Client: Which surface does my nanobody cover on its target, a bacterial guanylate cyclase domain-containing protein? Both chains are numbered sequentially.

Target: MPLFPESNESDELESKQLLERFSNIDFANESTELKSESKQLLERIKRTNNIDSVKQPRTLYSYMSESPPEGEVREASILFVNLYGVDRLTQHMKTATRVELLNHFFEVMVTAIFENRGTLDKYIGSAIMAVFNSPLPLEDHALMAIKTALAMRDRLPDVNSHWFPDEQQPLTIGIGINTDQVFCGDVGSSKRMEFTAVGHGVNVANHLSQQSPHYGCDILIGQKTYQSCAESIQVRERDSTQLKPEGTRFNVYELIGLLDAT

Starting nanobody: QVQLVESGGGLVQPGGSLRLSCVASGFTVSTGPINWFRQAPGKEREFVAGVSGYSGLTYYADSVKGRFTVSRDDAKNTVYLQMNSLKPEDTGVYYCKRPPYGRLPDLWGQGTQVTVSS

In silico complex, binder last:
Amino acid sequence: MPLFPESNESDELESKQLLERFSNIDFANESTELKSESKQLLERIKRTNNIDSVKQPRTLYSYMSESPPEGEVREASILFVNLYGVDRLTQHMKTATRVELLNHFFEVMVTAIFENRGTLDKYIGSAIMAVFNSPLPLEDHALMAIKTALAMRDRLPDVNSHWFPDEQQPLTIGIGINTDQVFCGDVGSSKRMEFTAVGHGVNVANHLSQQSPHYGCDILIGQKTYQSCAESIQVRERDSTQLKPEGTRFNVYELIGLLDAT
Amino acid sequence: QVQLVESGGGLVQPGGSLRLSCVASGFTVSTGPINWFRQAPGKEREFVAGVSGYSGLTYYADSVKGRFTVSRDDAKNTVYLQMNSLKPEDTGVYYCKRPPYGRLPDLWGQGTQVTVSS
């Protein structure tokens, strides 16, 4: 059997398709232990990626979580923040200067995550994914995600004023938060494992972050995130949308601020 | 009423000093950045200096670096612009501004006149 890339191309496509299926699973109403069907899909992903769980060490975050080695379903609050306007505002910058700008933005955003006991899950280009209540438990994870988003919104002007003090259309962000049951565990290939959160609830948070500009706002949150914090936050209900294939509609909420200004 | 009000302008000789104040009402001055701009007659407004809200970092246009200093007094809800070694080209109306962020519009003060002339 050849060991070169052309022989692995169909395995890589199958792996992407299986991972996409797994990341679309709605884990709502699952226990902390995966259902049989979800376990079978995960085992198929491991076989396709040549992962032998007996021989693969756990990631650092997997050890920190104190969860089962195969991962678990857990309620978490997922935050995505997207940055807009970089290409437009930096088209005449040297590459080194553009990197300094992006690092400043990341420093400000990631600091807000850590101040609220969130986990920096990954960078996705100029976007950031954070998870609250995984790998380490965080009792008020929906409210801590809310406070993080508000800090991100309120601190973006520091970045804009430093880099673009004269600009009338500065950098903007779009933030999405969703609270749901998600799979938390090691995902990847035998060559690179990454502890992360996956599932339909993660995809909803990402979708909300991308939709916030279309609603003319900076922060959109899902219904369960709102319900978990309703007595503490001010929101504006926006149009419902269909985020699931079965056509179930979900209310989308614009986050305005905290109700308690003390 | 949300507003910014500048004061402290005047006539000064070249090489002199002047301190401008920008008093914020209806919001806390440290919640976001405050920038100074100036406008000479017949010219467009230009950025002068500013201070960020969260970090307190100050930043300056090249034309004023080393001569001007921005500071903030949270107790008085005020931002200051200390102008030293003034030149005739520093003449203009000086404005403070809370820049736009997110969907919030900018907020300008009414301005204060600075004239550098012998």
């Amino acid at each position: 059997m050849p060991l070169f890339p052309e022989s692995n191309e169909s395995d890589e496509l199958e792996s992407k398709q299986l991972l996409e299926r797994f990341s679309n699973i709605d884990f709502a109403n699952e226990s902390t232990e995966l259902k049989s069907e979800s376990k079978q899909l995960l085992e198929r992903i491991k076989r396709t990626n040549n992962i032998d769980s007996v021989k693969q060490p756990r990631t650092l975050y997997s050890y920190m979580s104190e969860s089962p080695p195969e991962g678990e379903v857990r309620e978490a609050s997922i935050l995505f923040v997207n940055l807009y306007g970089v290409d437009r505002l930096t088209q005449h910058m040297k590459t080194a200067t553009r990197v300094e700008l992006l690092n400043h933005f990341f420093e400000v955003m990631v600091t807000a995550i850590f101040e609220n006991r969130g986990t920096l899950d990954k960078y996705i280009g100029s976007a950031i994914m954070a998870v609250f209540n995984s790998p380490l438990p965080l009792e008020d994870h929906a409210l801590m995600a809310i406070k993080t988003a508000l800090a991100m919104r309120d601190r973006l002007p520091d970045v804009n004023s430093h880099w673009f003090p004269d600009e009338q259309q500065p950098l903007t962000i779009g933030i999405g938060i969703n609270t749901d049951q998600v799979f938390c565990g090691d995902v990847g290939s035998s060559k690179r494992m990454e502890f992360t959160a996956v599932g339909h609830g993660v995809n909803v948070a990402n979708h909300l972050s991308q939709q916030s500009p279309h609603y003319g706002c900076d922060i959109l949150i899902g219904q369960k995130t709102y319900q978990s914090c309703a007595e503490s936050i001010q929101v504006r209900e926006r149009d419902s949308t269909q985020l699931k294939p079965e056509g179930t509609r979900f209310n989308v909420y614009e986050l305005i601020g905290l109700l308690d200004a003390t | 009423q949300v507003q910014l009000v500048e004061s402290g302008g005047g006539l000064v000789q070249p090489g002199g000093s002047l301190r401008l104040s920008c008093v914020a009402s209806g919001f806390t001055v440290s919640t976001g950045p405050i920038n100074w701009f100036r406008q000479a007659p017949g010219k467009e407004r230009e950025f002068v200096a500013g201070v960020s809200g969260y970090s307190g970092l100050t930043y300056y246009a090249d034309s004023v670096k080393g001569r001007f200093t921005v500071s903030r007094d949270d107790a008085k809800n005020t931002v200051y612009l200390q102008m030293n070694s003034l030149k005739p080209e520093d003449t203009g109306v000086y404005y403070c501004k809370r820049p736009p962020y997110g969907r919030l519009p900018d907020l300008w003060g009414q301005g204060t006149q600075v004239t550098v002339s012998s």

Consultant: Mainly a helical patch around the target's R155, P157, D158 and S161, with E115 alongside. The nanobody's framework meets the target loop at P165 and D166, while CDR3 reaches target G216 and C217. All structures and binding changes here come from a computational model, not from measurement. Each candidate is compared with the template, the best design so far.

Client: In CDR1, T31 grazes target D154; in CDR2, the G53 backbone hydrogen-bonds to target D158. Can T31H with G53R be regarded as beneficial for binding?

Consultant: No, it is predicted to be severely detrimental. No reliable pose emerges. Arginine may crowd that close backbone contact, but neither mutation can be blamed individually.

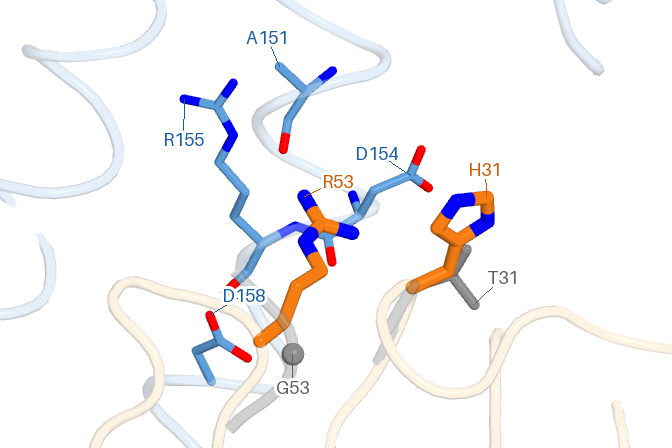
T31H and G53R overlaid on the template's pose near target D154 and D158, with old side chains gray, new ones orange and target residues blue. In every panel, a dashed line is a polar contact in that particular model; the discussion ignores those that don't recur across predictions.

Client: R103 in CDR3 lies against target G216 and C217, hydrogen-bonding to the G216 backbone. Briefly: R103F and binding?

Consultant: It impairs predicted binding greatly, leaving no dependable pose. Phenylalanine lacks arginine's charge and hydrogen-bond donors, which this site may need.

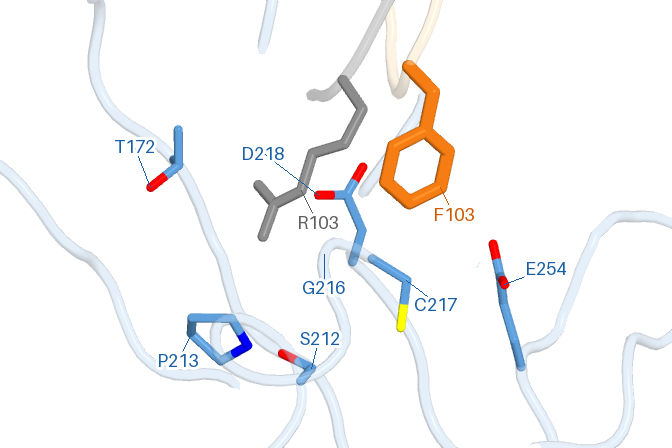
R103F overlaid on the template's pose near target G216, C217 and E254.

Client: Y54 in CDR2 hydrogen-bonds to target E115, rests on R155 and binds D158 through its backbone. Is Y54K favourable or unfavourable?

Consultant: Strongly unfavourable in the model, which cannot place the nanobody confidently. Lysine could pair with target E115, but probably suits neighbouring R155 poorly, offering a like charge instead of a ring.

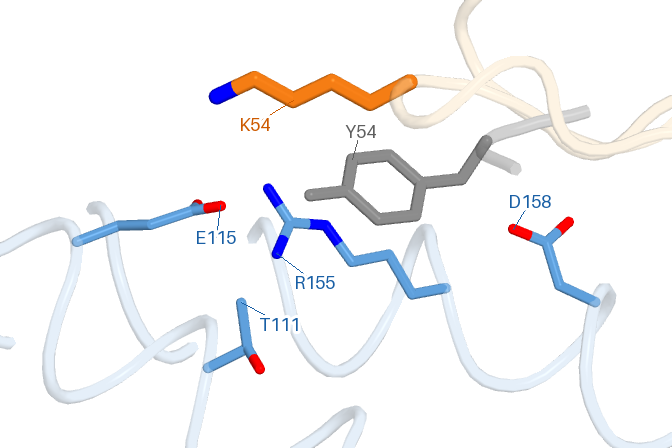
Y54K beside target T111, E115, R155 and D158.

Client: K97 in CDR3 just brushes target Q168. Can K97L be considered beneficial?

Consultant: No, it is predicted to be inconsequential, so the template stays. Leucine makes no consistent target contact, and the lysine probably contributes little.

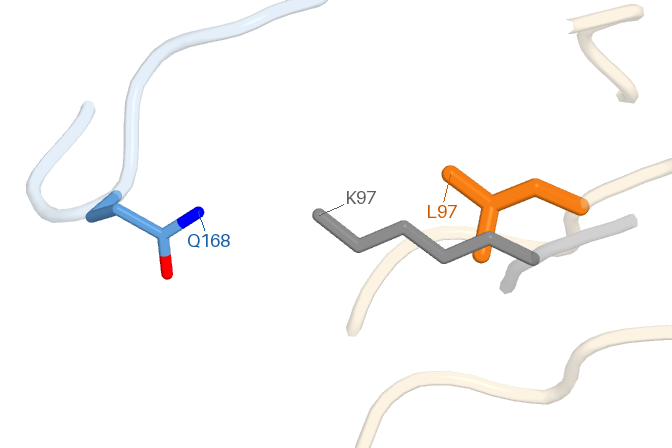
K97L near target Q168.

Client: S52 in CDR2 sits against target D158. What does S52G do to binding?

Consultant: It improves predicted binding and enters the template. Glycine hardly contacts target D158, but nanobody S55 gains a hydrogen bond to it. Removing the side chain may let the loop settle around the aspartate.

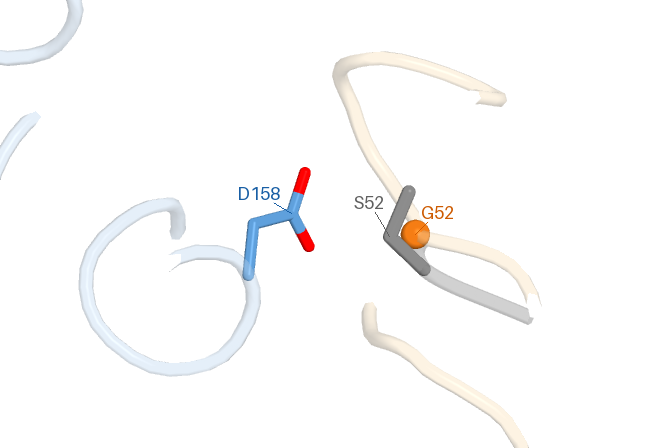
S52G beside target D158.

Client: Back to Y54, with its contacts to target E115, R155 and D158. State whether Y54N is favourable or unfavourable.

Consultant: Very unfavourable, by prediction. Asparagine keeps the packing on target R155 and the backbone bond to D158, but loses the bond to E115, probably because it is too short.

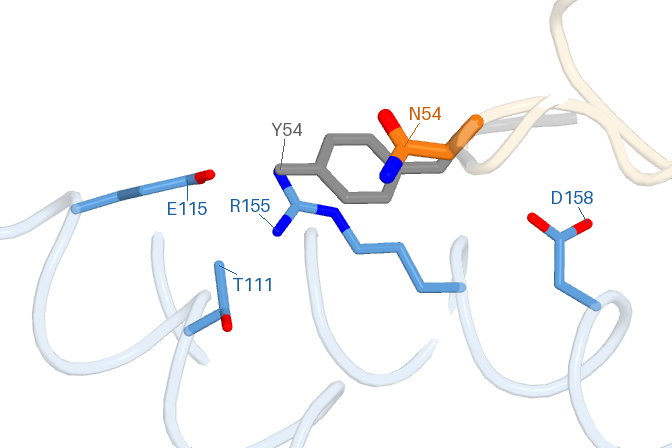
Y54N among target T111, E115, R155 and D158.

Client: G53 has its backbone bond to target D158. R103 now contacts target G216 and C217 and forms a salt bridge with E254, near the like charges of R236 and R238. Is G53D with R103K beneficial?

Consultant: No, the model finds it highly detrimental, with no trustworthy pose. Aspartate could repel target D158, and lysine offers less hydrogen bonding than arginine, but their effects cannot be separated.

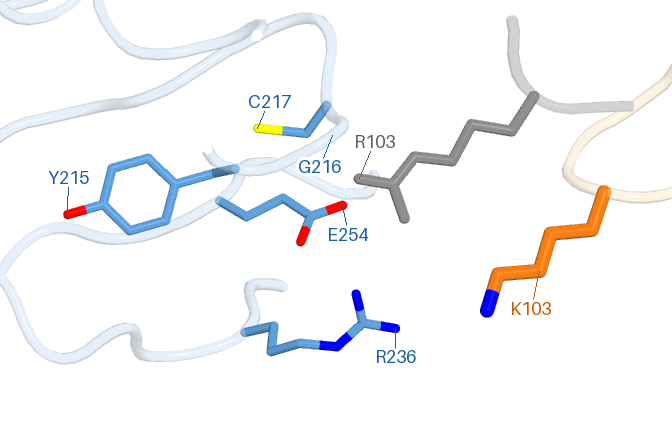
R103K overlaid on the template's pose near target G216, C217, R236 and E254.

Client: P100 in CDR3 only skims target P157. Briefly: P100K and binding?

Consultant: Expected binding improves, and the template takes the mutation. Lysine also just skims target P157, while nanobody Y101 stops packing there. The contacts do not explain the gain.

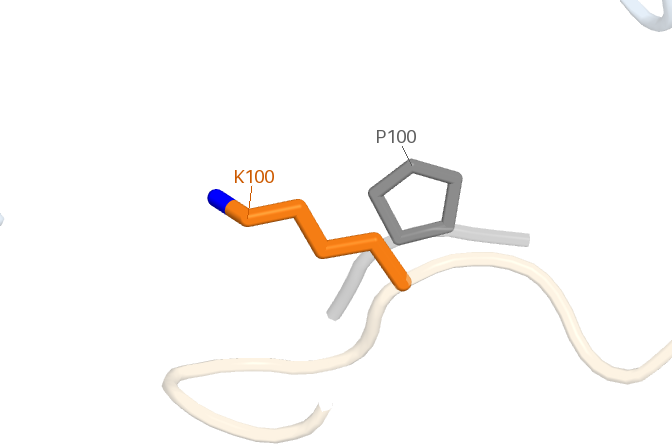
P100K, with no target residue close enough to draw.

Client: Also in CDR3, Y101 now lies against target D154 and hydrogen-bonds to it, while G102 has no regular contact. Is Y101S with G102S favourable or unfavourable?

Consultant: Favourable in the prediction, and both carry forward. S101 lightly touches target P157, and S102 packs and hydrogen-bonds with target R153. Nanobody N35 gains a bond to the backbone of target S161, and nanobody F37 meets target P165. The nanobody may be reseating, though this candidate cannot apportion the credit.

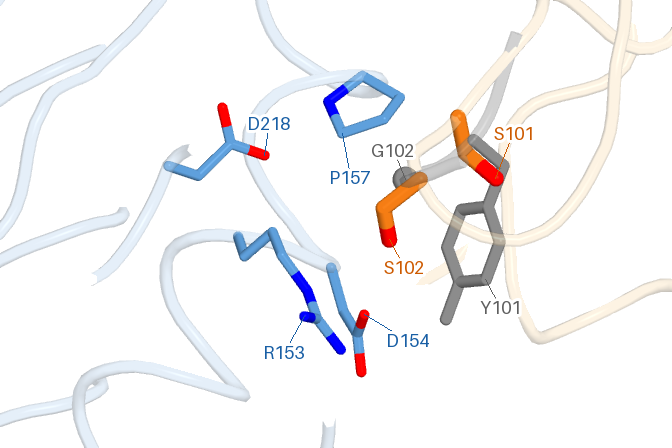
Y101S and G102S near target R153, D154 and P157.

Client: Y54 now leans on target T111 as well as R155, still bonding to E115 and D158. Can Y54S be regarded as beneficial?

Consultant: No, it is computed to be detrimental. Serine scarcely reaches target R155 and D158, and nanobody S55 loses its backbone bond to D158. Taken with lysine and asparagine, this suggests that tyrosine's ring and far-reaching hydroxyl both matter.

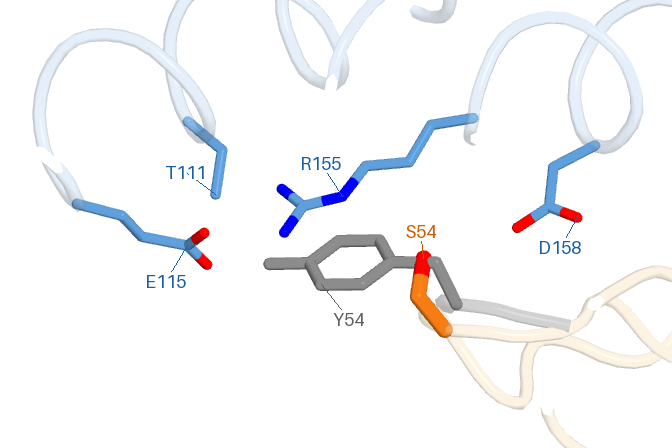
Y54S near target T111, E115, R155 and D158.

Client: P33 in CDR1 nestles against target P157, D158 and S161. P33K and binding?

Consultant: Predicted binding is badly impaired, and no credible pose remains. A long, charged side chain probably cannot fit where compact proline meets the helix.

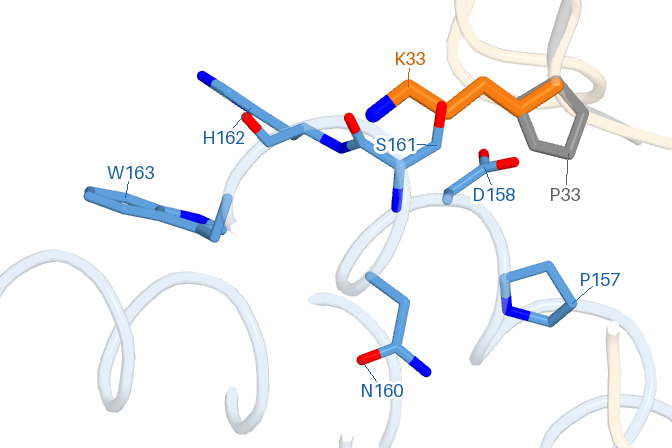
P33K overlaid on the template's pose near target P157, D158 and S161.

Client: S102 in CDR3 packs and hydrogen-bonds with target R153. Is reverting it, S102G, favourable or unfavourable?

Consultant: Neither; it looks neutral in the model, and the template keeps serine. Glycine only grazes target R153 and D218. Nanobody N35 and Y59 lose bonds to target S161, and F37 leaves target P165. Meanwhile, nanobody F47 gains a backbone bond to target D166, and R103 pairs with target E254, near positive R236. These shifts may cancel, and they suggest that Y101S supplies much of the earlier gain.

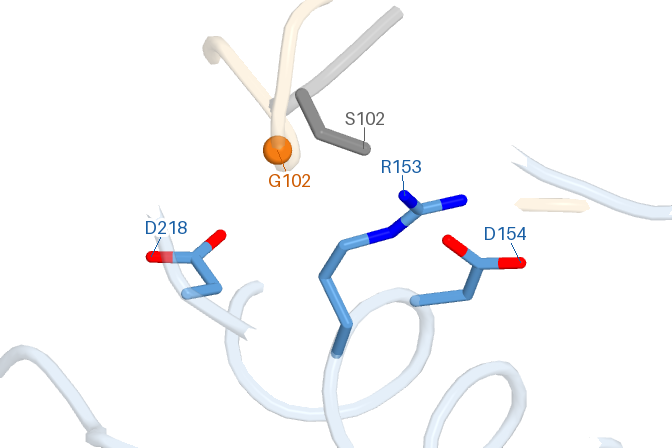
S102G near target R153, D154 and D218.

Client: In CDR2, G52 has a faint contact with target D158, and S55 a backbone bond to it. Would G52Y with S55Y benefit binding?

Consultant: No, the predicted harm is large, with no convincing pose. The rings may overcrowd the turn around target D158, though either alone could be responsible.

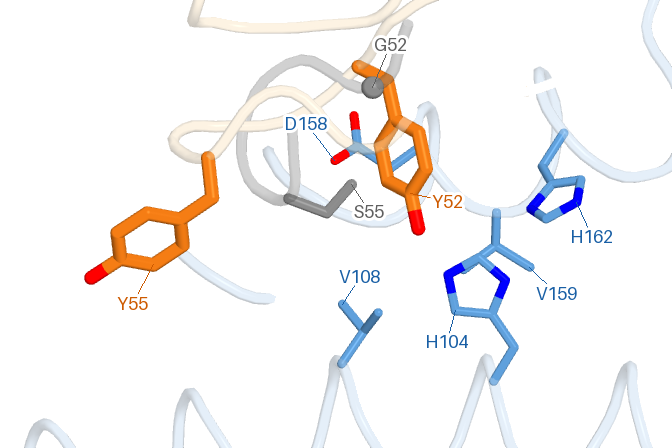
G52Y and S55Y overlaid on the template's pose near target D158, V159 and H162.

Client: N35 in CDR1 hydrogen-bonds to target S161, backbone included, while Y54 contacts target T111, E115, R155 and D158. Briefly: N35K with Y54S, and binding?

Consultant: They impair it heavily in the prediction, and the pose becomes uncertain. Y54S alone does less harm, so N35K probably adds damage by disrupting the bonding to target S161.

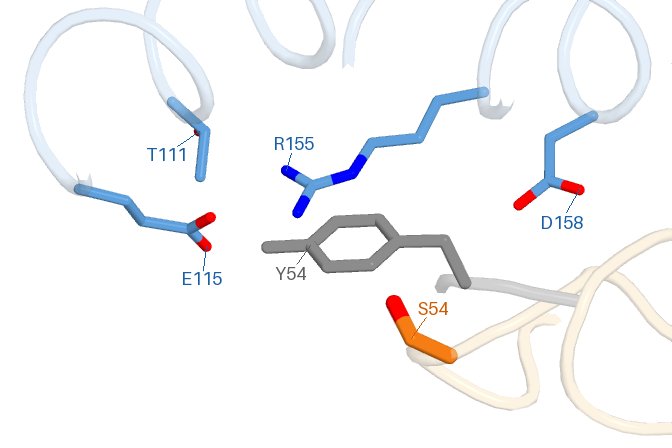
Y54S overlaid on the template's pose near target T111, E115, R155 and D158.

Client: Which design is best overall?

Consultant: The template carrying S52G, P100K, Y101S and G102S. It is predicted to bind far better than the start, with a confidently modelled interface.

Final nanobody: QVQLVESGGGLVQPGGSLRLSCVASGFTVSTGPINWFRQAPGKEREFVAGVGGYSGLTYYADSVKGRFTVSRDDAKNTVYLQMNSLKPEDTGVYYCKRPKSSRLPDLWGQGTQVTVSS

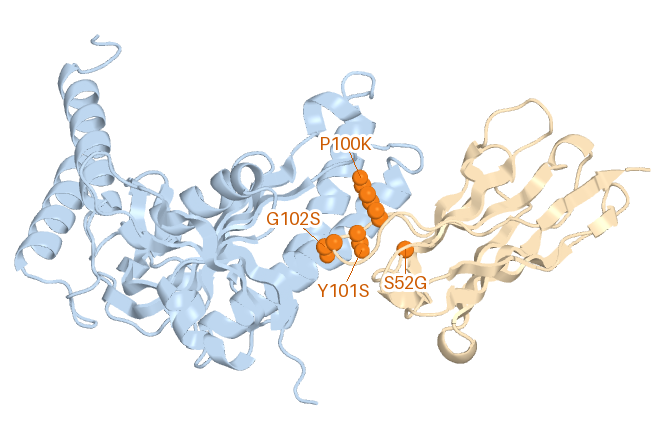
The whole final complex, with the target pale blue, the nanobody pale orange and side chains differing from the start as orange spheres.

Client: What does this target want from a binder?

Consultant: The predictions favour a compact CDR2 turn, with glycine at 52 and the backbones of G53 and S55 bonding to target D158. Position 54 suits tyrosine, which lies on target T111 and R155 and reaches E115. Small P33 fits against target P157, while polar N35 and Y59 bond to target S161. The framework's aromatic F37 and F47 cover target P165.

In CDR3, they favour lysine over proline at 100 and serine over tyrosine at 101, and accept serine or glycine at 102. Arginine at 103 looks worth keeping, although its partners vary; in the final design it pairs with target D154, close to positive R153.

They argue against lysine at 33, phenylalanine at 103, and lysine or short polar residues at 54. Bulk or charge at 35, 52, 53 and 55 also looks risky, though that evidence comes only from paired mutations.